# A nanobody against a bacterial transcriptional antiterminator

The binder covers a helix and its neighboring loops on a transcriptional antiterminator from Pseudomonadota, a surface that mixes charged and nonpolar side chains.

Target sequence: MSASTEYIPVSCEFHDRLEDLATLRKQASISFVDDGGAQQQRSAVIKDVFAREGADYLTLSSGETVRLDRLVEVDGYKLADFPPDCAI

Starting nanobody: QVQLVESGGGLVQAGGSLRLSCAASGFTYPISAMAWYRQAPGKEREWVAAILVRYGLTRYADSVKGRFTISRDNAKNTVYLQMNSLKPEDTAVYYCNVKTRVSLSVYEDYWGQGTQVTVSA

Computed backbone of the complex, before any changes:
Amino acid sequence: MSASTEYIPVSCEFHDRLEDLATLRKQASISFVDDGGAQQQRSAVIKDVFAREGADYLTLSSGETVRLDRLVEVDGYKLADFPPDCAI
Amino acid sequence: QVQLVESGGGLVQAGGSLRLSCAASGFTYPISAMAWYRQAPGKEREWVAAILVRYGLTRYADSVKGRFTISRDNAKNTVYLQMNSLKPEDTAVYYCNVKTRVSLSVYEDYWGQGTQVTVSA
């Protein structure tokens, strides 16, 4: 039922694509898994990308805050296609 | 020390043109993006245009498309906003914004002091 509570950092490349979309104020297609494990889809602008308490989040123009590792696909970029490259 | 130096604002008649400049200096980390925002009295700050440094990709607010052009000097950290066919509605203080990546997942925004653009009917 519940999604994992442990945050797994996303790749730097994927993170940078999110920052680019936010900077350009581009309306993007965004799919993610919510707290209940259900897949959600939005068409929205990414307002901000930020770190909080050891995890990274984005906010959408629709009002949601999404932890980055719960993203599935953003504007054609699939999280699964970006292997981790920001590990220590 | 980080400095953003804006110039090129002023008074112009409707239909006229102005070119704004913003020279960025003193940055320790590479600049990732540059943008222009504007704010009219009593209104919220509005995004106008942005350019991604790595790819040169640009986007514009609908209200300025076809009239404004954002560009960057390849050799310098200077961003320009060419404003053509100006309207009284373009009257605002224009702010330069610079985004830089300071660590793996941390971006910082820097803002200029603003330059006044006034378009008379």

All structures and binding effects here are computed, and however plausible, none has been measured. Numbering runs sequentially along each chain, without an antibody scheme. Residues belong to the binder unless marked as the target's. Each trial is compared with the parent sequence, the best design so far.

## CDR1 and CDR2

Problem 1. What does L52Y do in CDR2?

Solution. Predicted binding is greatly reduced. L52 rests against target D20, T23 and L24, whereas the tyrosine variant has no reliable pose. The ring may be too bulky to lie against the helix.

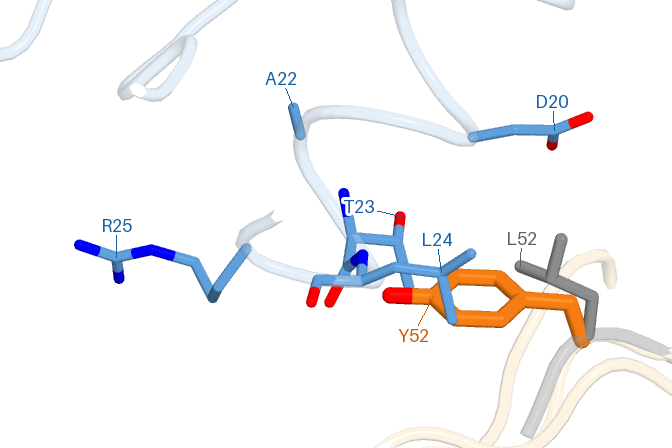
L52Y laid onto the parent's pose near target D20, T23 and L24, with the old side chain gray, the new one orange and target residues blue. Dashes in these pictures mark polar contacts in a single prediction; the text follows the consensus of the predictions, so the two can differ.

Problem 2. How does Y29D in CDR1 fare?

Solution. Predicted binding is improved, and Y29D enters the parent sequence. Neither side chain holds a steady target contact. Elsewhere, S105 now touches target H15, but any benefit from position 29 appears indirect.

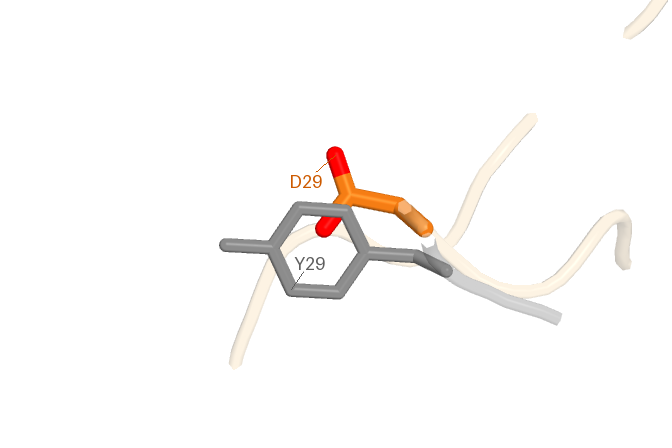
Y29D, with no target residue close enough to draw.

Problem 3. What follows from Y55R in CDR2?

Solution. The variant is predicted to bind far more weakly. Y55 only grazes target R17 and D20, yet arginine leaves the placement uncertain. R54 already lies near target R17, so another positive charge may add repulsion.

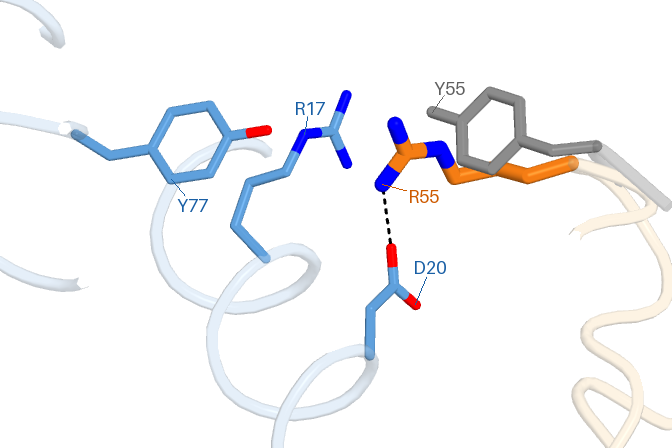
Y55R near target R17, D20 and Y77.

## CDR3 and its neighboring loops

Problem 4. Does K99R in CDR3 change predicted binding?

Solution. Predicted binding is reduced. Both side chains form a salt bridge with target E19 and a hydrogen bond to target T23, so these contacts do not explain the loss.

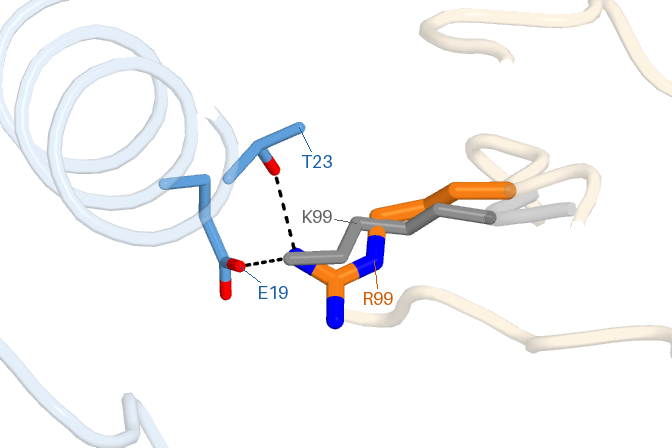
K99R beside target E19 and T23.

Problem 5. What about A33N/L104K, in CDR1 and CDR3?

Solution. This pair is predicted to bind more weakly. N33 keeps alanine's packing against target T23 and adds hydrogen bonds to target D20 and T23. K104, like leucine, touches target C12 and C86, while Y107 takes over from S105 against target H15. Burying polar groups may cost more than the new bonds repay, though neither replacement is isolated.

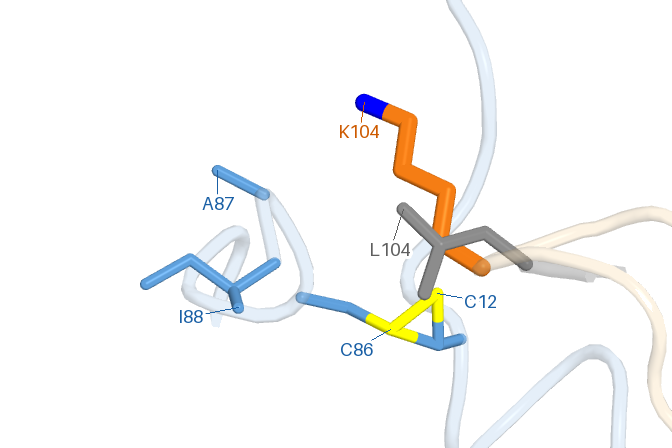
L104K beside target C12, C86 and I88.

Problem 6. How does L52Q/L104V perform?

Solution. Predicted binding is sharply reduced, and no dependable pose emerges. Glutamine puts a polar amide where leucine meets the target helix, and valine shortens the reach toward target C12 and C86. Either could be responsible.

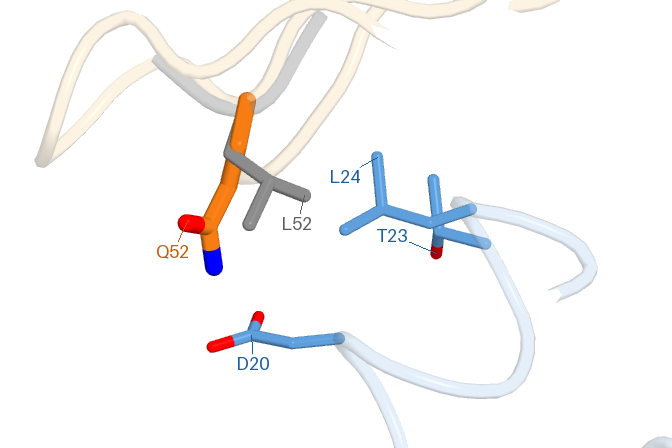
L52Q laid onto the parent's pose beside target D20, T23 and L24.

Problem 7. What is the effect of Y107K in CDR3?

Solution. Much weaker binding is predicted. Y107 hydrogen-bonds to target D16 and lies against target D16 and E19, while the lysine variant cannot be placed with confidence. A complementary charge apparently cannot substitute for the ring and its hydroxyl.

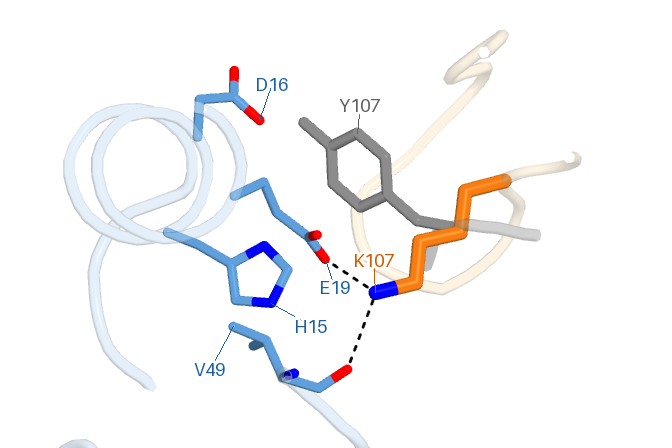
Y107K near target H15, D16 and E19.

Problem 8. Where does A33K/S105Y lead?

Solution. Predicted binding is greatly reduced. Small side chains against target T23 and H15, respectively, give way to large ones, and the pose becomes uncertain. Crowding is plausible, but cannot be assigned to either position.

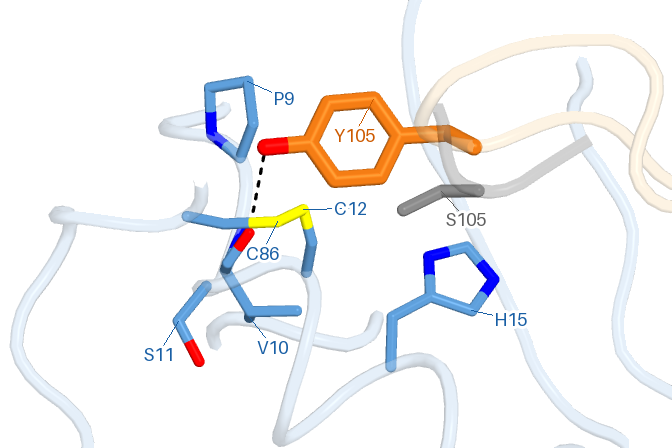
S105Y near target P9, C12 and H15.

Problem 9. What happens with L52S/L104S?

Solution. The design is predicted to bind far more weakly and has no convincing pose. Serines probably cannot supply the nonpolar surface that the leucines offer to the target helix and cysteines.

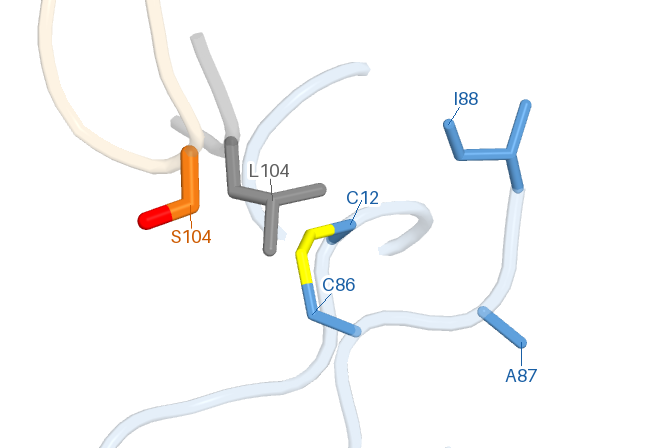
L104S near target C12, C86 and I88.

Problem 10. How does L52V/Y107N compare?

Solution. Predicted binding is strongly reduced, with the placement unresolved. Valine has less reach toward target D20, T23 and L24, and asparagine lacks the ring that covers target E19. Both may contribute.

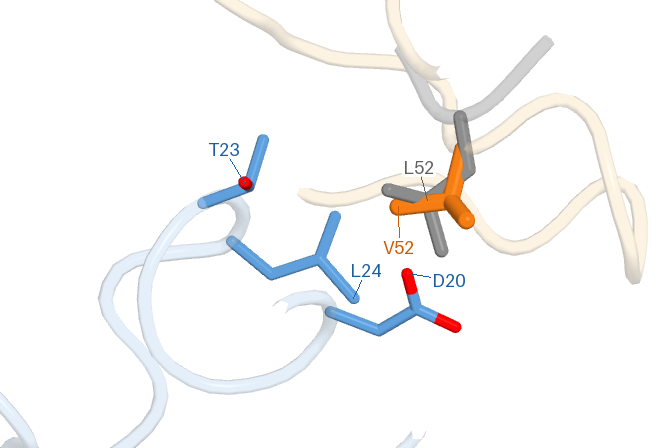
L52V beside target D20, T23 and L24.

Problem 11. What results from Y55R/Y107F?

Solution. Far weaker binding is predicted, with no trustworthy pose. Phenylalanine lacks the hydroxyl that bonds to target D16, but Y55R alone is already very damaging, so this trial cannot establish that hydroxyl's value.

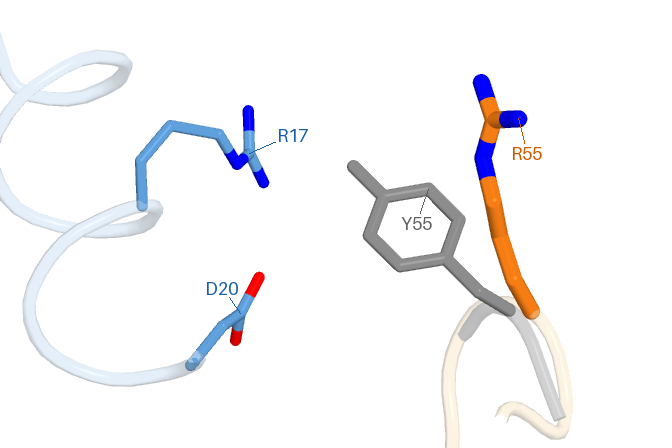
Y55R laid onto the parent's pose near target R17 and D20.

## The middle of CDR3

Problem 12. What does V106R do?

Solution. The variant is predicted to bind more tightly and becomes the parent sequence. Valine has no lasting target contact, whereas the longer, positive arginine forms a salt bridge with target D56. S105 also gains a hydrogen bond to the backbone of target C12. These gains seem to outweigh A33's lost packing and K99's lost hydrogen bond at target T23.

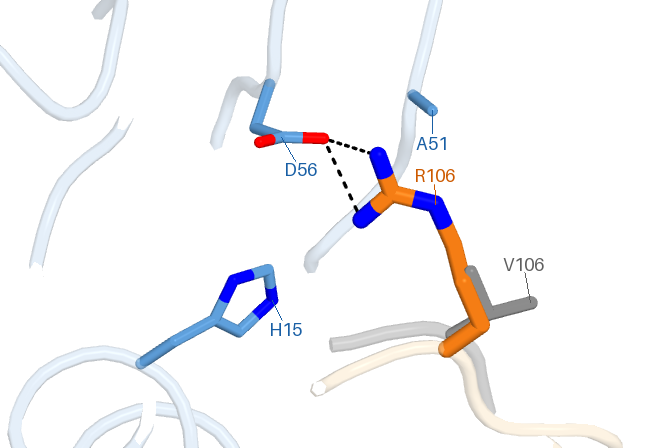
V106R near target H15, A51 and D56.

Problem 13. How does L52S/S105G fare?

Solution. Predicted binding is greatly reduced, and no pose is well supported. S105 hydrogen-bonds to target C12, H15 and D16, and glycine removes its side chain and may loosen the loop. Losing L52 from the target helix could also suffice.

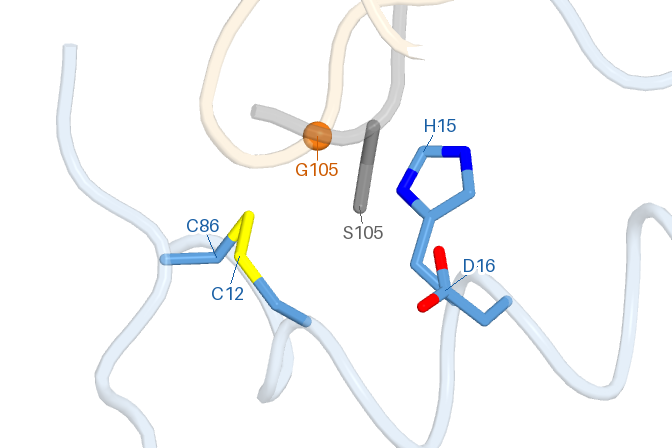
S105G near target C12, H15 and D16.

Problem 14. What comes of S105R/D109N?

Solution. Predicted binding is improved, and both replacements join the parent sequence. R105 gives up serine's hydrogen bonds to target C12 and D16 but keeps the one from its backbone to target H15. It lies along target P9, C12 and H15 and bonds to the backbone of target V10.

Elsewhere, A33 returns to target T23, K99 engages target E19 more closely, and L104 leaves target I88. Position 109 makes no steady contact before or after. Arginine's reach is the likelier explanation, although removing a negative charge may also help.

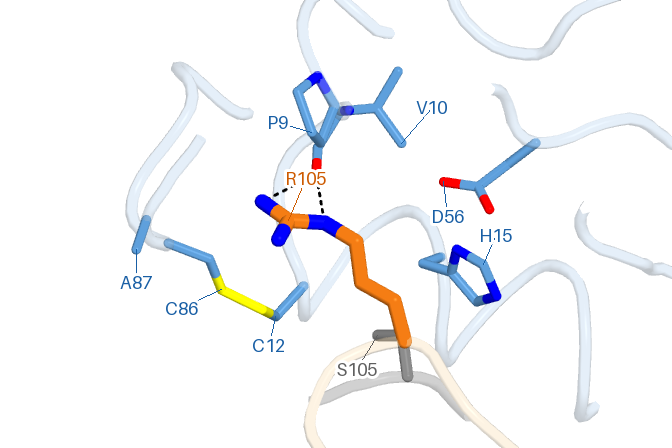
S105R near target P9, V10, C12 and H15.

## Side chains facing the helix

Problem 15. What is predicted for T58V/Y107G?

Solution. It is predicted to bind much more weakly. V58 loses threonine's faint touch on target L24, and G107 loses tyrosine's hold on target D16 and E19. K99 also loosens at target E19, and R105 leaves target P9. The missing ring is the more probable cause, given trial 7.

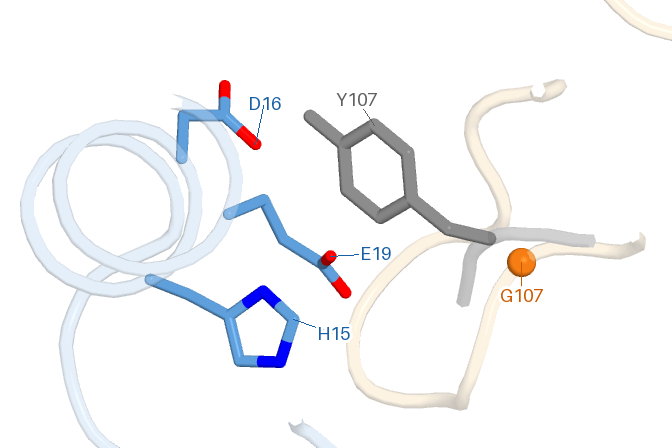
Y107G near target H15, D16 and E19.

Problem 16. How does K99R behave in the current parent sequence?

Solution. Predicted binding is essentially unchanged, and K99 stays. Arginine keeps the salt bridge with target E19 but loses the packing and backbone hydrogen bond there, along with the bond to target T23. The contacts do not explain the difference from trial 4, and arginine helps in neither setting.

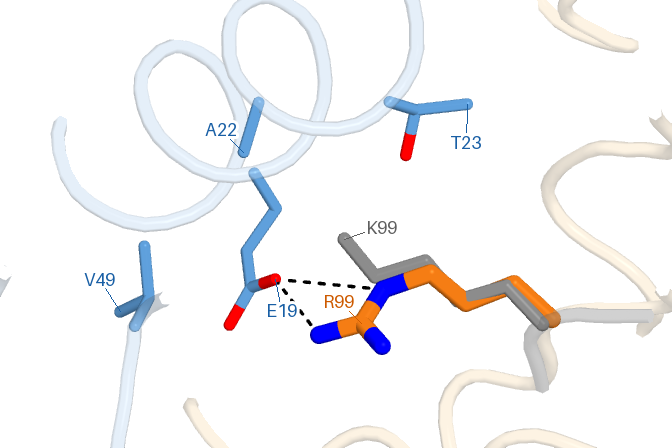
K99R near target E19, A22 and T23.

Problem 17. What does L52T change?

Solution. Predicted binding is sharply reduced. Threonine still touches target D20 and L24 but misses target T23, and K99 loosens at target E19. R54 trades its position near target R17 for a salt bridge with target D16, without rescuing the design. With trial 1, this suggests that leucine's size and nonpolar shape both matter.

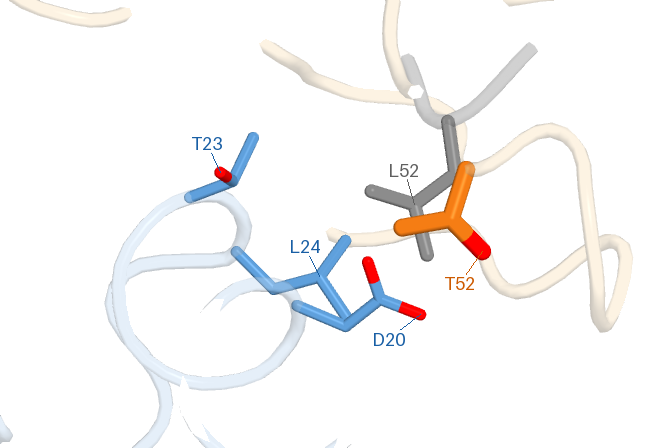
L52T beside target D20, T23 and L24.

Problem 18. What follows from R101K/Y107H?

Solution. The pair is predicted to bind far more weakly. K101 retains the salt bridge with target D16 and packs against it. H107 still lies against target E19 but loses tyrosine's hydrogen bond to target D16. R105 shifts from target V10 and C12 to a salt bridge with target D56, and K99 stops packing against target E19. The shorter side chains may unsettle CDR3, though their shares cannot be separated.

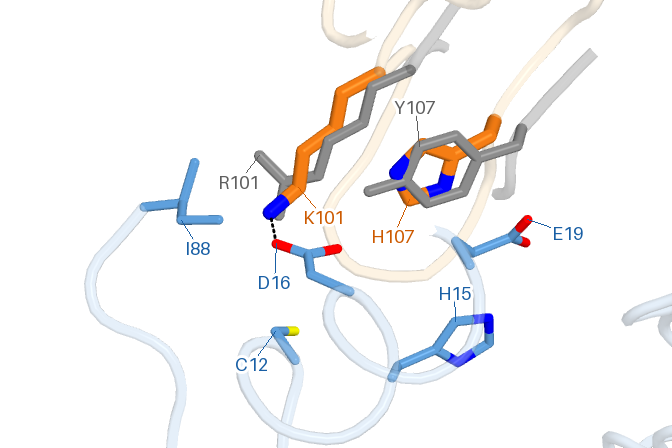
R101K/Y107H near target H15, D16 and E19.

## The whole interface

The best design comes from trial 14 and carries Y29D/S105R/V106R/D109N. It is predicted to bind far more tightly than the starting nanobody, with a confidently modelled interface.

Final nanobody: QVQLVESGGGLVQAGGSLRLSCAASGFTDPISAMAWYRQAPGKEREWVAAILVRYGLTRYADSVKGRFTISRDNAKNTVYLQMNSLKPEDTAVYYCNVKTRVSLRRYENYWGQGTQVTVSA

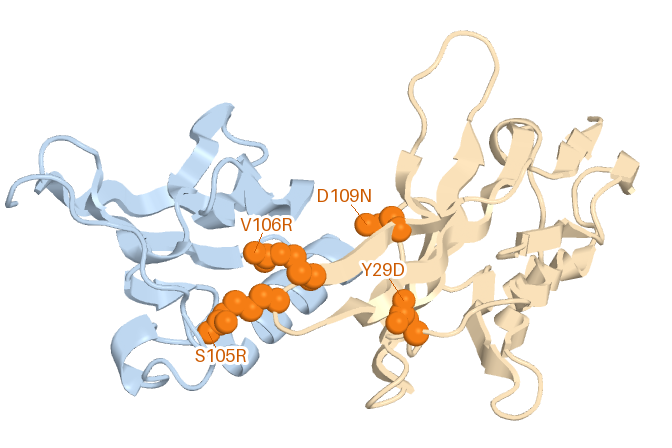
The final complex, with the target pale blue, the binder pale orange and side chains that differ from the start as orange spheres.

## What this target wants

At target D20, T23 and L24, the predictions favor leucine at position 52. A33, A50 and L57 surround it, while W47, R59 and Y37 engage the helix end and following loop. Except for A33, those supporting positions go untested.

Target D16 and E19 are met by the positive charges of R101 and K99 and by the ring and hydroxyl of Y107. Farther along, the predictions favor nonpolar L104 against target C12 and C86, arginine at 106 reaching target D56, and R105 along target P9 to H15. Evidence for L104, and for R105 with N109, comes from paired replacements. D29 is favored without a direct contact.

The predictions argue against replacing L52 or Y107, placing arginine at 55 and, less certainly, enlarging A33. Added positive charge appears useful only at particular positions, and a new salt bridge or hydrogen bond need not make up for lost fit.